A 64-residue minibinder against a DivIVA domain-containing protein

The target is a DivIVA domain-containing protein from a Planctomycetota bacterium, or possibly one domain of it, with the sequence: MDLPTSQAIRDVIGSLKGRLSQADYEKVAPLLSELVALLQRAHEEERKQLRAERAVLEREREAVSLARRGLESEREALAKEREVIEREKRVAQRWRDADVALADAREAAPPDGSA

The starting binder is: MSLFEIFEAFLSVFEEQIQLGEDYEAGERFLNFLQKEIDKSDDPYIKKFLKLIIRIFRIIIKSR

The site is a largely helical, hydrophobic surface. Binder helix 1 lies against target Ile9, Val12, Leu16 and Leu39, while helix 3 runs along target Val28, Leu31, Leu32, Leu35 and Leu38, with charged residues at the margins. All structures and binding outcomes here come from prediction rather than measurement. Each variant makes replacements in the reference, the best binder so far, which is initially the starting design.

Variant 1. R55E and I60T alter helix 3, where binder Arg55 rests against target Leu31 and binder Ile60 against target Leu16. Probably, the pair leaves the binder holding the target about as tightly as before, and the reference stands. Glu55 keeps the Leu31 contact, while Thr60 only grazes target Leu20 and Val28. Glutamate, like arginine, has methylene groups that can lie against a leucine, which may explain why the charge reversal is tolerated.

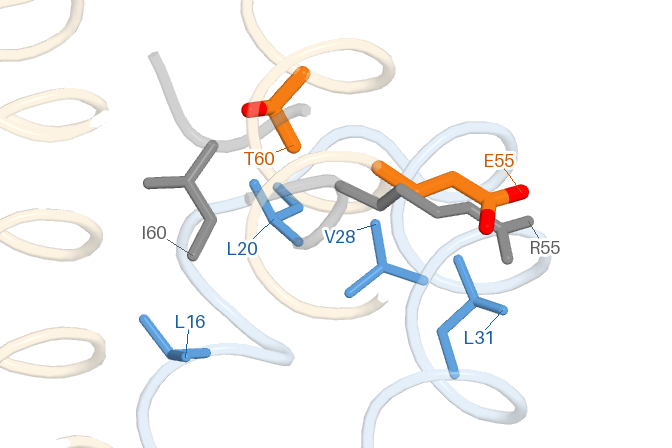
R55E and I60T near target Leu16, Leu20, Val28 and Leu31, with old side chains in gray, new ones in orange and target residues in blue. Each close-up shows one of several predicted models, with close polar atoms joined by dashes; only those that persist from model to model count as bonds in the text.

Variant 2. Y45K replaces a helix 3 tyrosine that touches target Leu38 and hydrogen-bonds to the backbone at target Leu38 and Ala42. The prediction, in short, is no change, so the reference stays. Lys45 forms a salt bridge with target Glu45, which may offset the lost contacts.

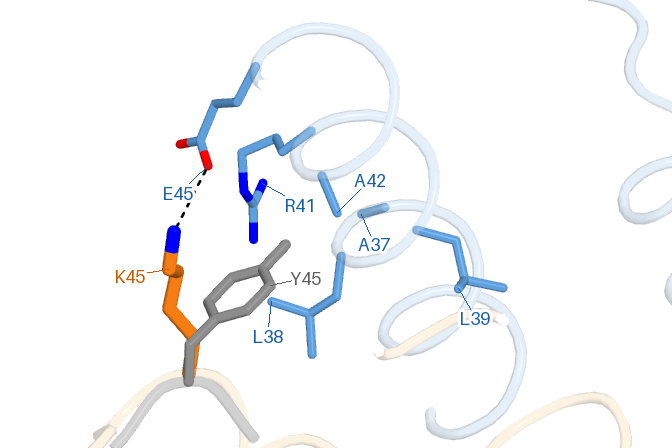
Y45K with target Leu38, Arg41, Ala42 and Glu45.

Variant 3. F4Y, K51Q and I60L are combined. Binder Phe4, in helix 1, contacts target Leu39 and His43; in helix 3, Lys51 has no steady partner and Ile60 meets target Leu16. Against the target, this variant is predicted to perform worse than the reference and is set aside. It has no reliable modelled placement, so the loss cannot be traced to a contact or a single replacement.

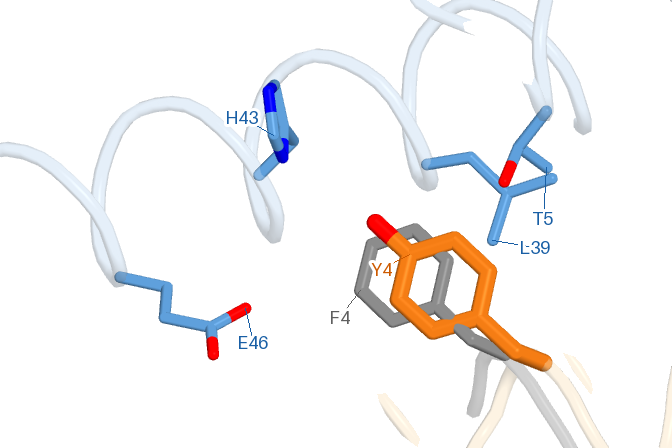
F4Y with target Thr5, Leu39, His43 and Glu46.

Variant 4. F4Y, V13Q and E15H all fall in helix 1. Binder Phe4 lies against target Leu39 and His43, whereas Val13 and Glu15 have no consistent target contact. The variant is predicted to bind better and becomes the reference. Tyr4 lightly touches target Leu39, His43 and Glu46, and Gln13 and His15 find no steady partner. Elsewhere, binder Leu11 now meets target Ala8, and binder Gln19 hydrogen-bonds to target Ser15. Helix 1 may be better seated, though no single replacement can be credited. F4Y alone seems unlikely to explain the loss in variant 3.

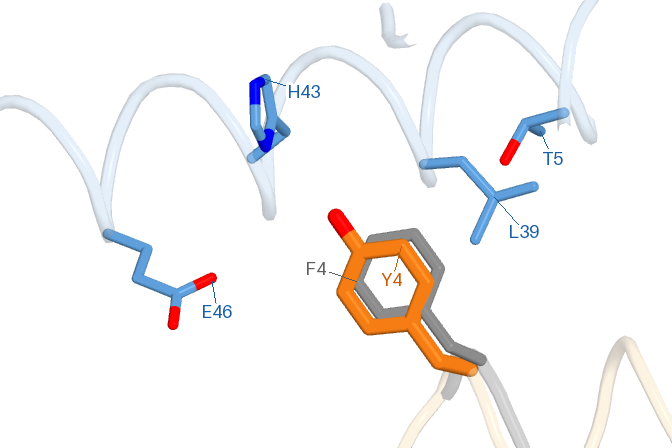
F4Y beside target Leu39, His43 and Glu46.

Variant 5. Y45L and R55W change binder Tyr45, now against target Leu38 and Arg41, and binder Arg55, against target Leu31. Relative to the reference, the pair seems to strongly disfavor complex formation and is dropped. No dependable bound arrangement emerges. Both positions accepted charged residues earlier, so they may suit polar side chains better than hydrophobic ones, but the two effects are not separated.

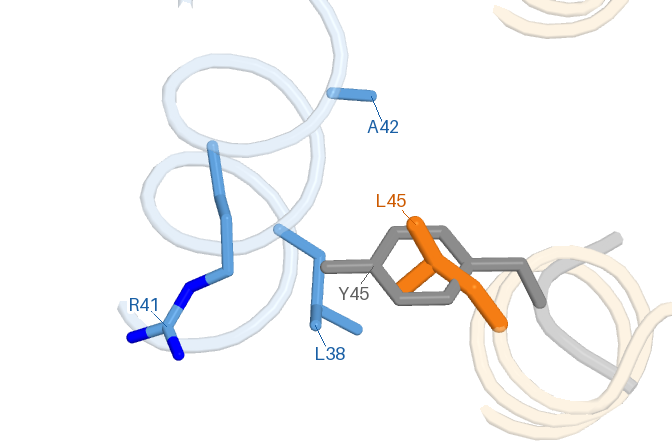
Y45L with target Leu38, Arg41 and Ala42.

Variant 6. L11I, Q19K and I56E affect both contacting helices. Binder Leu11 touches target Ala8, Gln19 hydrogen-bonds to target Ser15, and Ile56 sits against target Leu31 and Leu32. Probably, these replacements leave the binder holding the target far less tightly, and they are not kept. The complex cannot be modelled with confidence. Burying a carboxylate among leucines is a plausible cause, although the helix 1 replacements may contribute.

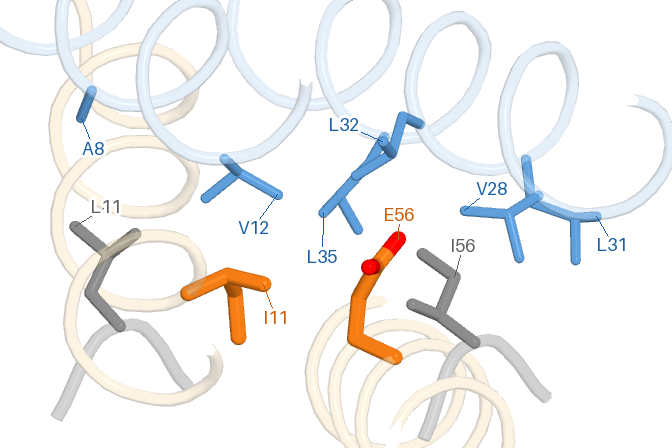
I56E and L11I, with the variant laid onto the earlier pose, near target Ala8, Val12, Leu31, Leu32 and Leu35.

Variant 7. F10L, K48I and F49Q come together. Binder Phe10, in helix 1, brushes target Val12, Leu32 and Leu35; in helix 3, Lys48 contacts target Leu38, and Phe49 covers target Leu35, Leu38 and Leu39. In brief, much worse binding is likely, and the reference is unchanged. The binder's position becomes uncertain. Exchanging an aromatic ring for a polar amide over a leucine patch could be costly, but F49Q is not tested alone.

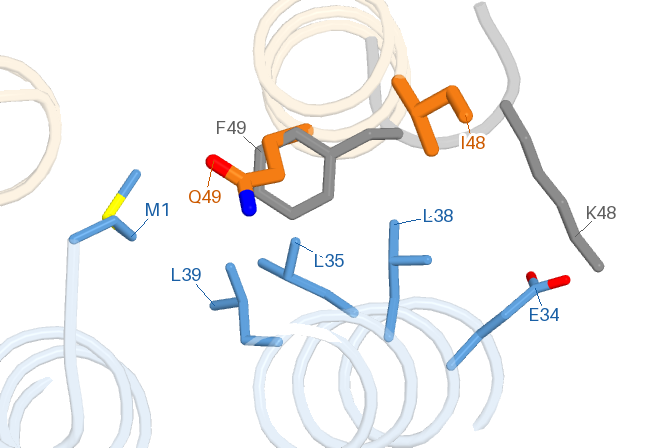
F49Q and K48I with target Glu34, Leu35, Leu38 and Leu39.

Variant 8. K48Y, I53E and R55Y replace helix 3 residues that contact target Leu38, Leu35 and Leu31, respectively. Against the target, the variant is expected to perform far worse than the reference and is discarded. The modelled complex is too uncertain to yield contacts. Glu53 would put a charge beside target Leu35, and the tyrosines add rigid bulk in place of flexible side chains; either could be responsible.

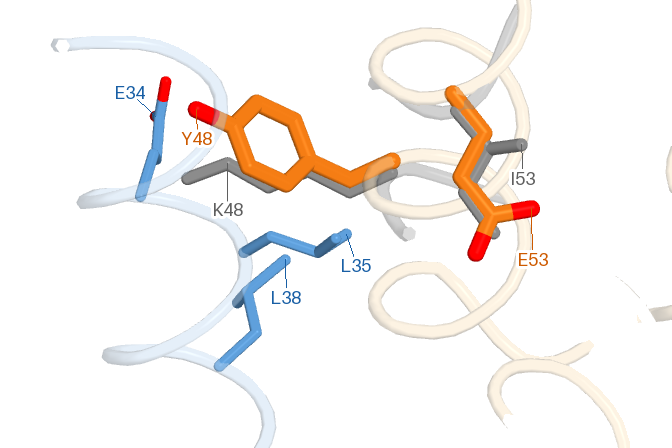
K48Y and I53E, with the variant laid onto the earlier pose, near target Glu34, Leu35 and Leu38.

Variant 9. L11M replaces the helix 1 leucine that meets target Ala8. The variant is predicted to bind worse, so Leu11 stays. Met11 contacts target Val12 instead, and target Ser15 loses both its contact with binder Phe14 and its hydrogen bond with binder Gln19. Methionine is also hydrophobic, so the cost probably reflects shape, with the longer chain shifting how helix 1 sits.

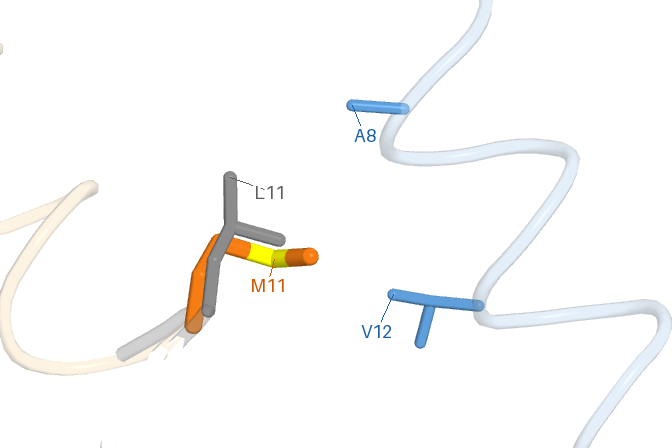
L11M with target Ala8 and Val12.

Variant 10. Y45K and R55E are paired, replacing binder Tyr45, against target Leu38 and Arg41, and binder Arg55, against target Leu31. Relative to the reference, the pair seems to favor complex formation, and both replacements are carried forward. Lys45 has no steady partner, Glu55 retains target Leu31, and binder Ile56 gains target Val28. Each replacement appeared earlier in a neutral variant, so the benefit may depend on their pairing or on the altered helix 1. The contacts do not settle this.

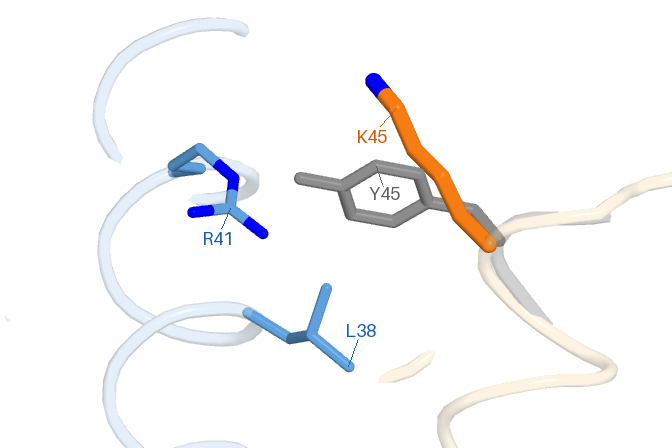
Y45K with target Leu38 and Arg41.

Variant 11. F14I and F49L each remove an aromatic ring. Binder Phe14, in helix 1, spans target Val12, Ser15 and Leu16, and Phe49 spans target Leu35, Leu38 and Leu39. Probably, the pair leaves the binder less tightly bound, and it is not adopted. Ile14 keeps only Val12, and Leu49 loses Leu35. Binder Tyr4 also loses target His43, and binder Leu11 loses target Ala8. Despite new contacts elsewhere, including a hydrogen bond from binder Ser63 to target Asp24, the smaller side chains appear to cover the site less well.

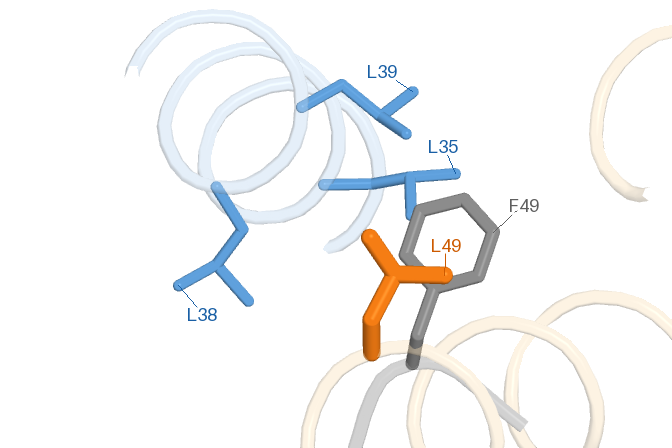
F49L with target Leu35, Leu38 and Leu39.

Variant 12. F7L, F14W and L52V resize hydrophobic residues. In helix 1, binder Phe7 contacts target Thr5, Ile9 and Leu39, and Phe14 contacts target Val12, Ser15 and Leu16; in helix 3, Leu52 contacts target Leu31, Glu34 and Leu35. The short version is likely worse binding, and the reference holds. Leu7 only skims its partners, Trp14 loses Ser15, and Val52 keeps the same neighbors. Binder Tyr4 and Ile56 lose target His43 and Val28, respectively. A poorer fit is plausible, but it cannot be assigned to one position.

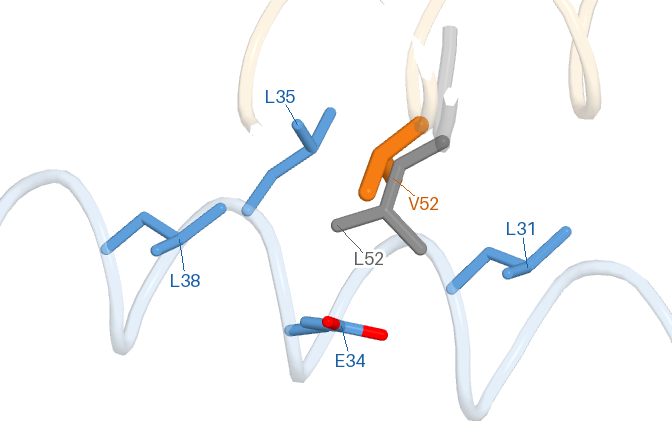
L52V with target Leu31, Glu34, Leu35 and Leu38.

Variant 13. K48P replaces the helix 3 lysine lying against target Leu38. Against the target, the variant is predicted to perform far worse than the reference, and Lys48 is retained. Pro48 hardly reaches Leu38, and binder Tyr4 loses its contact and backbone hydrogen bond with target His43. Proline is short and lacks a backbone amide hydrogen, so it may both uncover Leu38 and distort the helix.

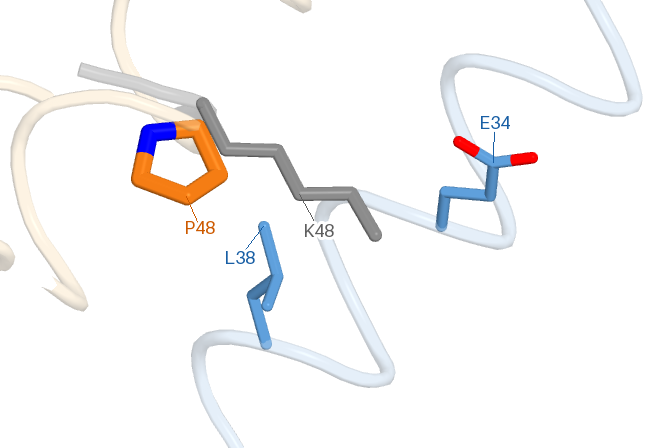
K48P with target Glu34 and Leu38.

Variant 14. L11F puts an aromatic ring where binder Leu11 meets target Ala8. The variant is expected to bind much worse and is not kept. Phe11 still touches Ala8, but binder Tyr4 loses its hydrogen bond to target His43, and binder Ile56 loses target Val28. These distant changes suggest that the ring displaces the binder. Together with L11M, this points to a space that suits leucine's shape.

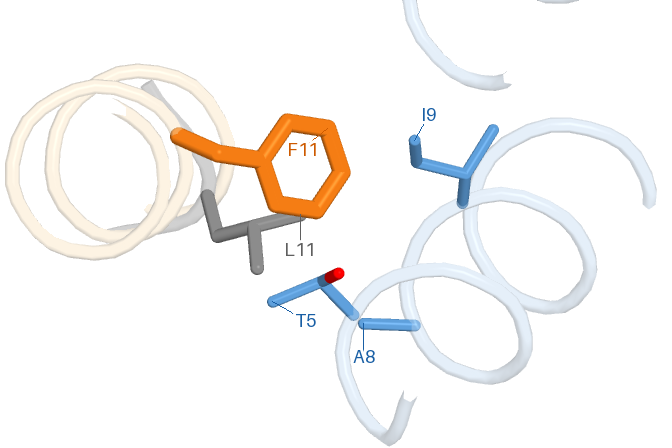
L11F, with the old binder laid onto the new pose, near target Thr5, Ala8 and Ile9.

Variant 15. I53M replaces the helix 3 isoleucine that contacts target Leu35. Relative to the reference, it seems to favor complex formation, and the variant becomes the new reference. Met53 itself makes only light contact with Leu35. In helix 1, binder Ser2 gains a hydrogen bond to target Glu46, and binder Leu3 and Tyr4 reach target Ala42. Binder Phe7 leaves target Thr5 and Ile9, and Tyr4 loses its hydrogen bond to target His43. The benefit may be indirect, with the flexible, unbranched methionine letting the binder settle differently.

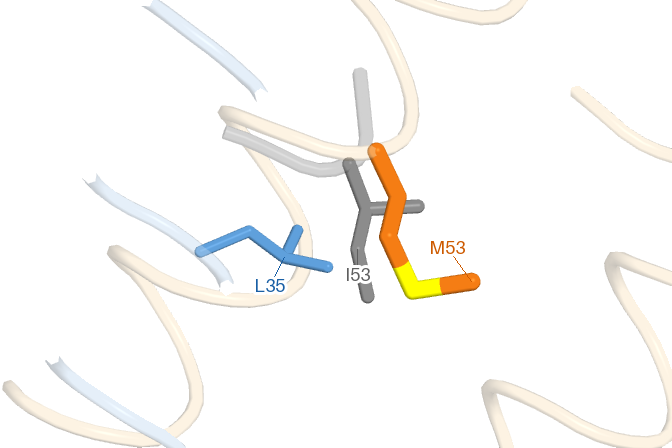
I53M with target Leu35.

Variant 16. F14V shortens binder Phe14, which now rests on target Val12. Probably, this leaves the binder far less tightly bound, and Phe14 stays. Val14 only grazes target Val12 and Leu16. Binder Phe7 and Phe10 gain target Leu35, and binder Leu11 gains target Val12, but the new contacts with target Ala42 and Glu46 disappear. Valine may be too small to seat helix 1, and variants carrying isoleucine or tryptophan here also lost ground.

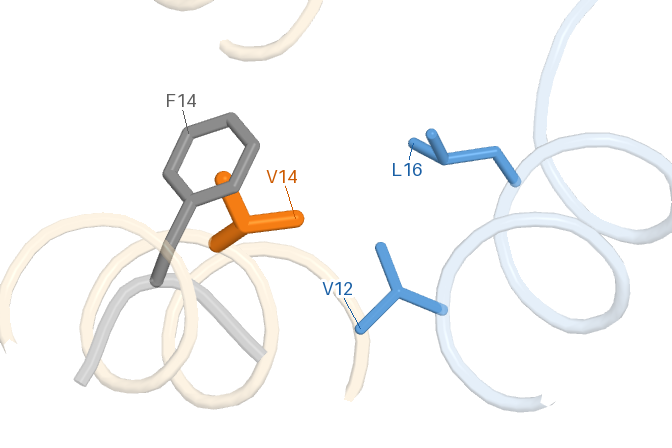
F14V with target Val12 and Leu16.

The best design overall is variant 15, which carries F4Y, V13Q, E15H, Y45K, I53M and R55E. It is predicted to bind far better than the starting design, with a confidently modelled interface. Its sequence is: MSLYEIFEAFLSQFHEQIQLGEDYEAGERFLNFLQKEIDKSDDPKIKKFLKLMIEIFRIIIKSR

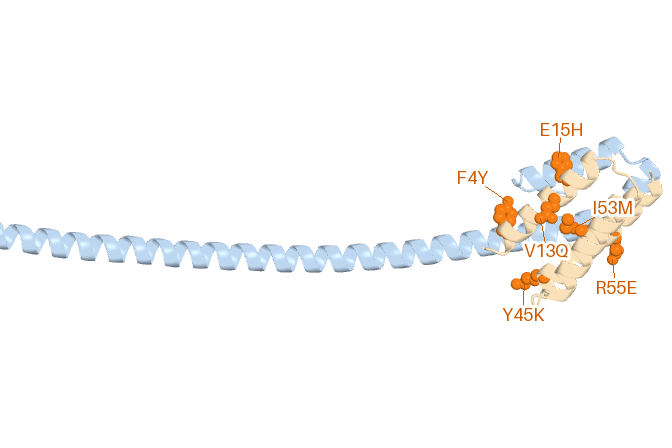
The final complex, with the target in pale blue, the binder in pale orange and side chains that differ from the start as orange spheres.

The predictions favor a binder that covers this target's hydrophobic surface with closely fitted side chains from two helices. In helix 1, the clearest preferences are leucine at position 11, against target Ala8, Ile9 and Leu39, and phenylalanine at 14, against target Val12. Binder Tyr4 and Phe7 add aromatic cover around target Leu39 and Ala42. In helix 3, binder Phe49, Leu52, Ile56, Ile59 and Ile60 supply hydrophobic contact with target Leu16, Val28, Leu31, Leu32, Leu35 and Leu38, and methionine is preferred to isoleucine at 53.

At the margins, the predictions favor polar residues. Binder Ser2 hydrogen-bonds to target Glu46, binder His15 and Gln19 to target Ser15, and binder Lys48 pairs with target Glu34 while lying against Leu38. Binder Lys45 and Glu55 are favored as a pair. Single replacements argue against methionine or phenylalanine at 11, valine at 14 and proline at 48. Less certainly, because the evidence comes from combined replacements, the predictions disfavor smaller or polar residues at 49, acidic residues at 53 and 56, and aromatic bulk at 55.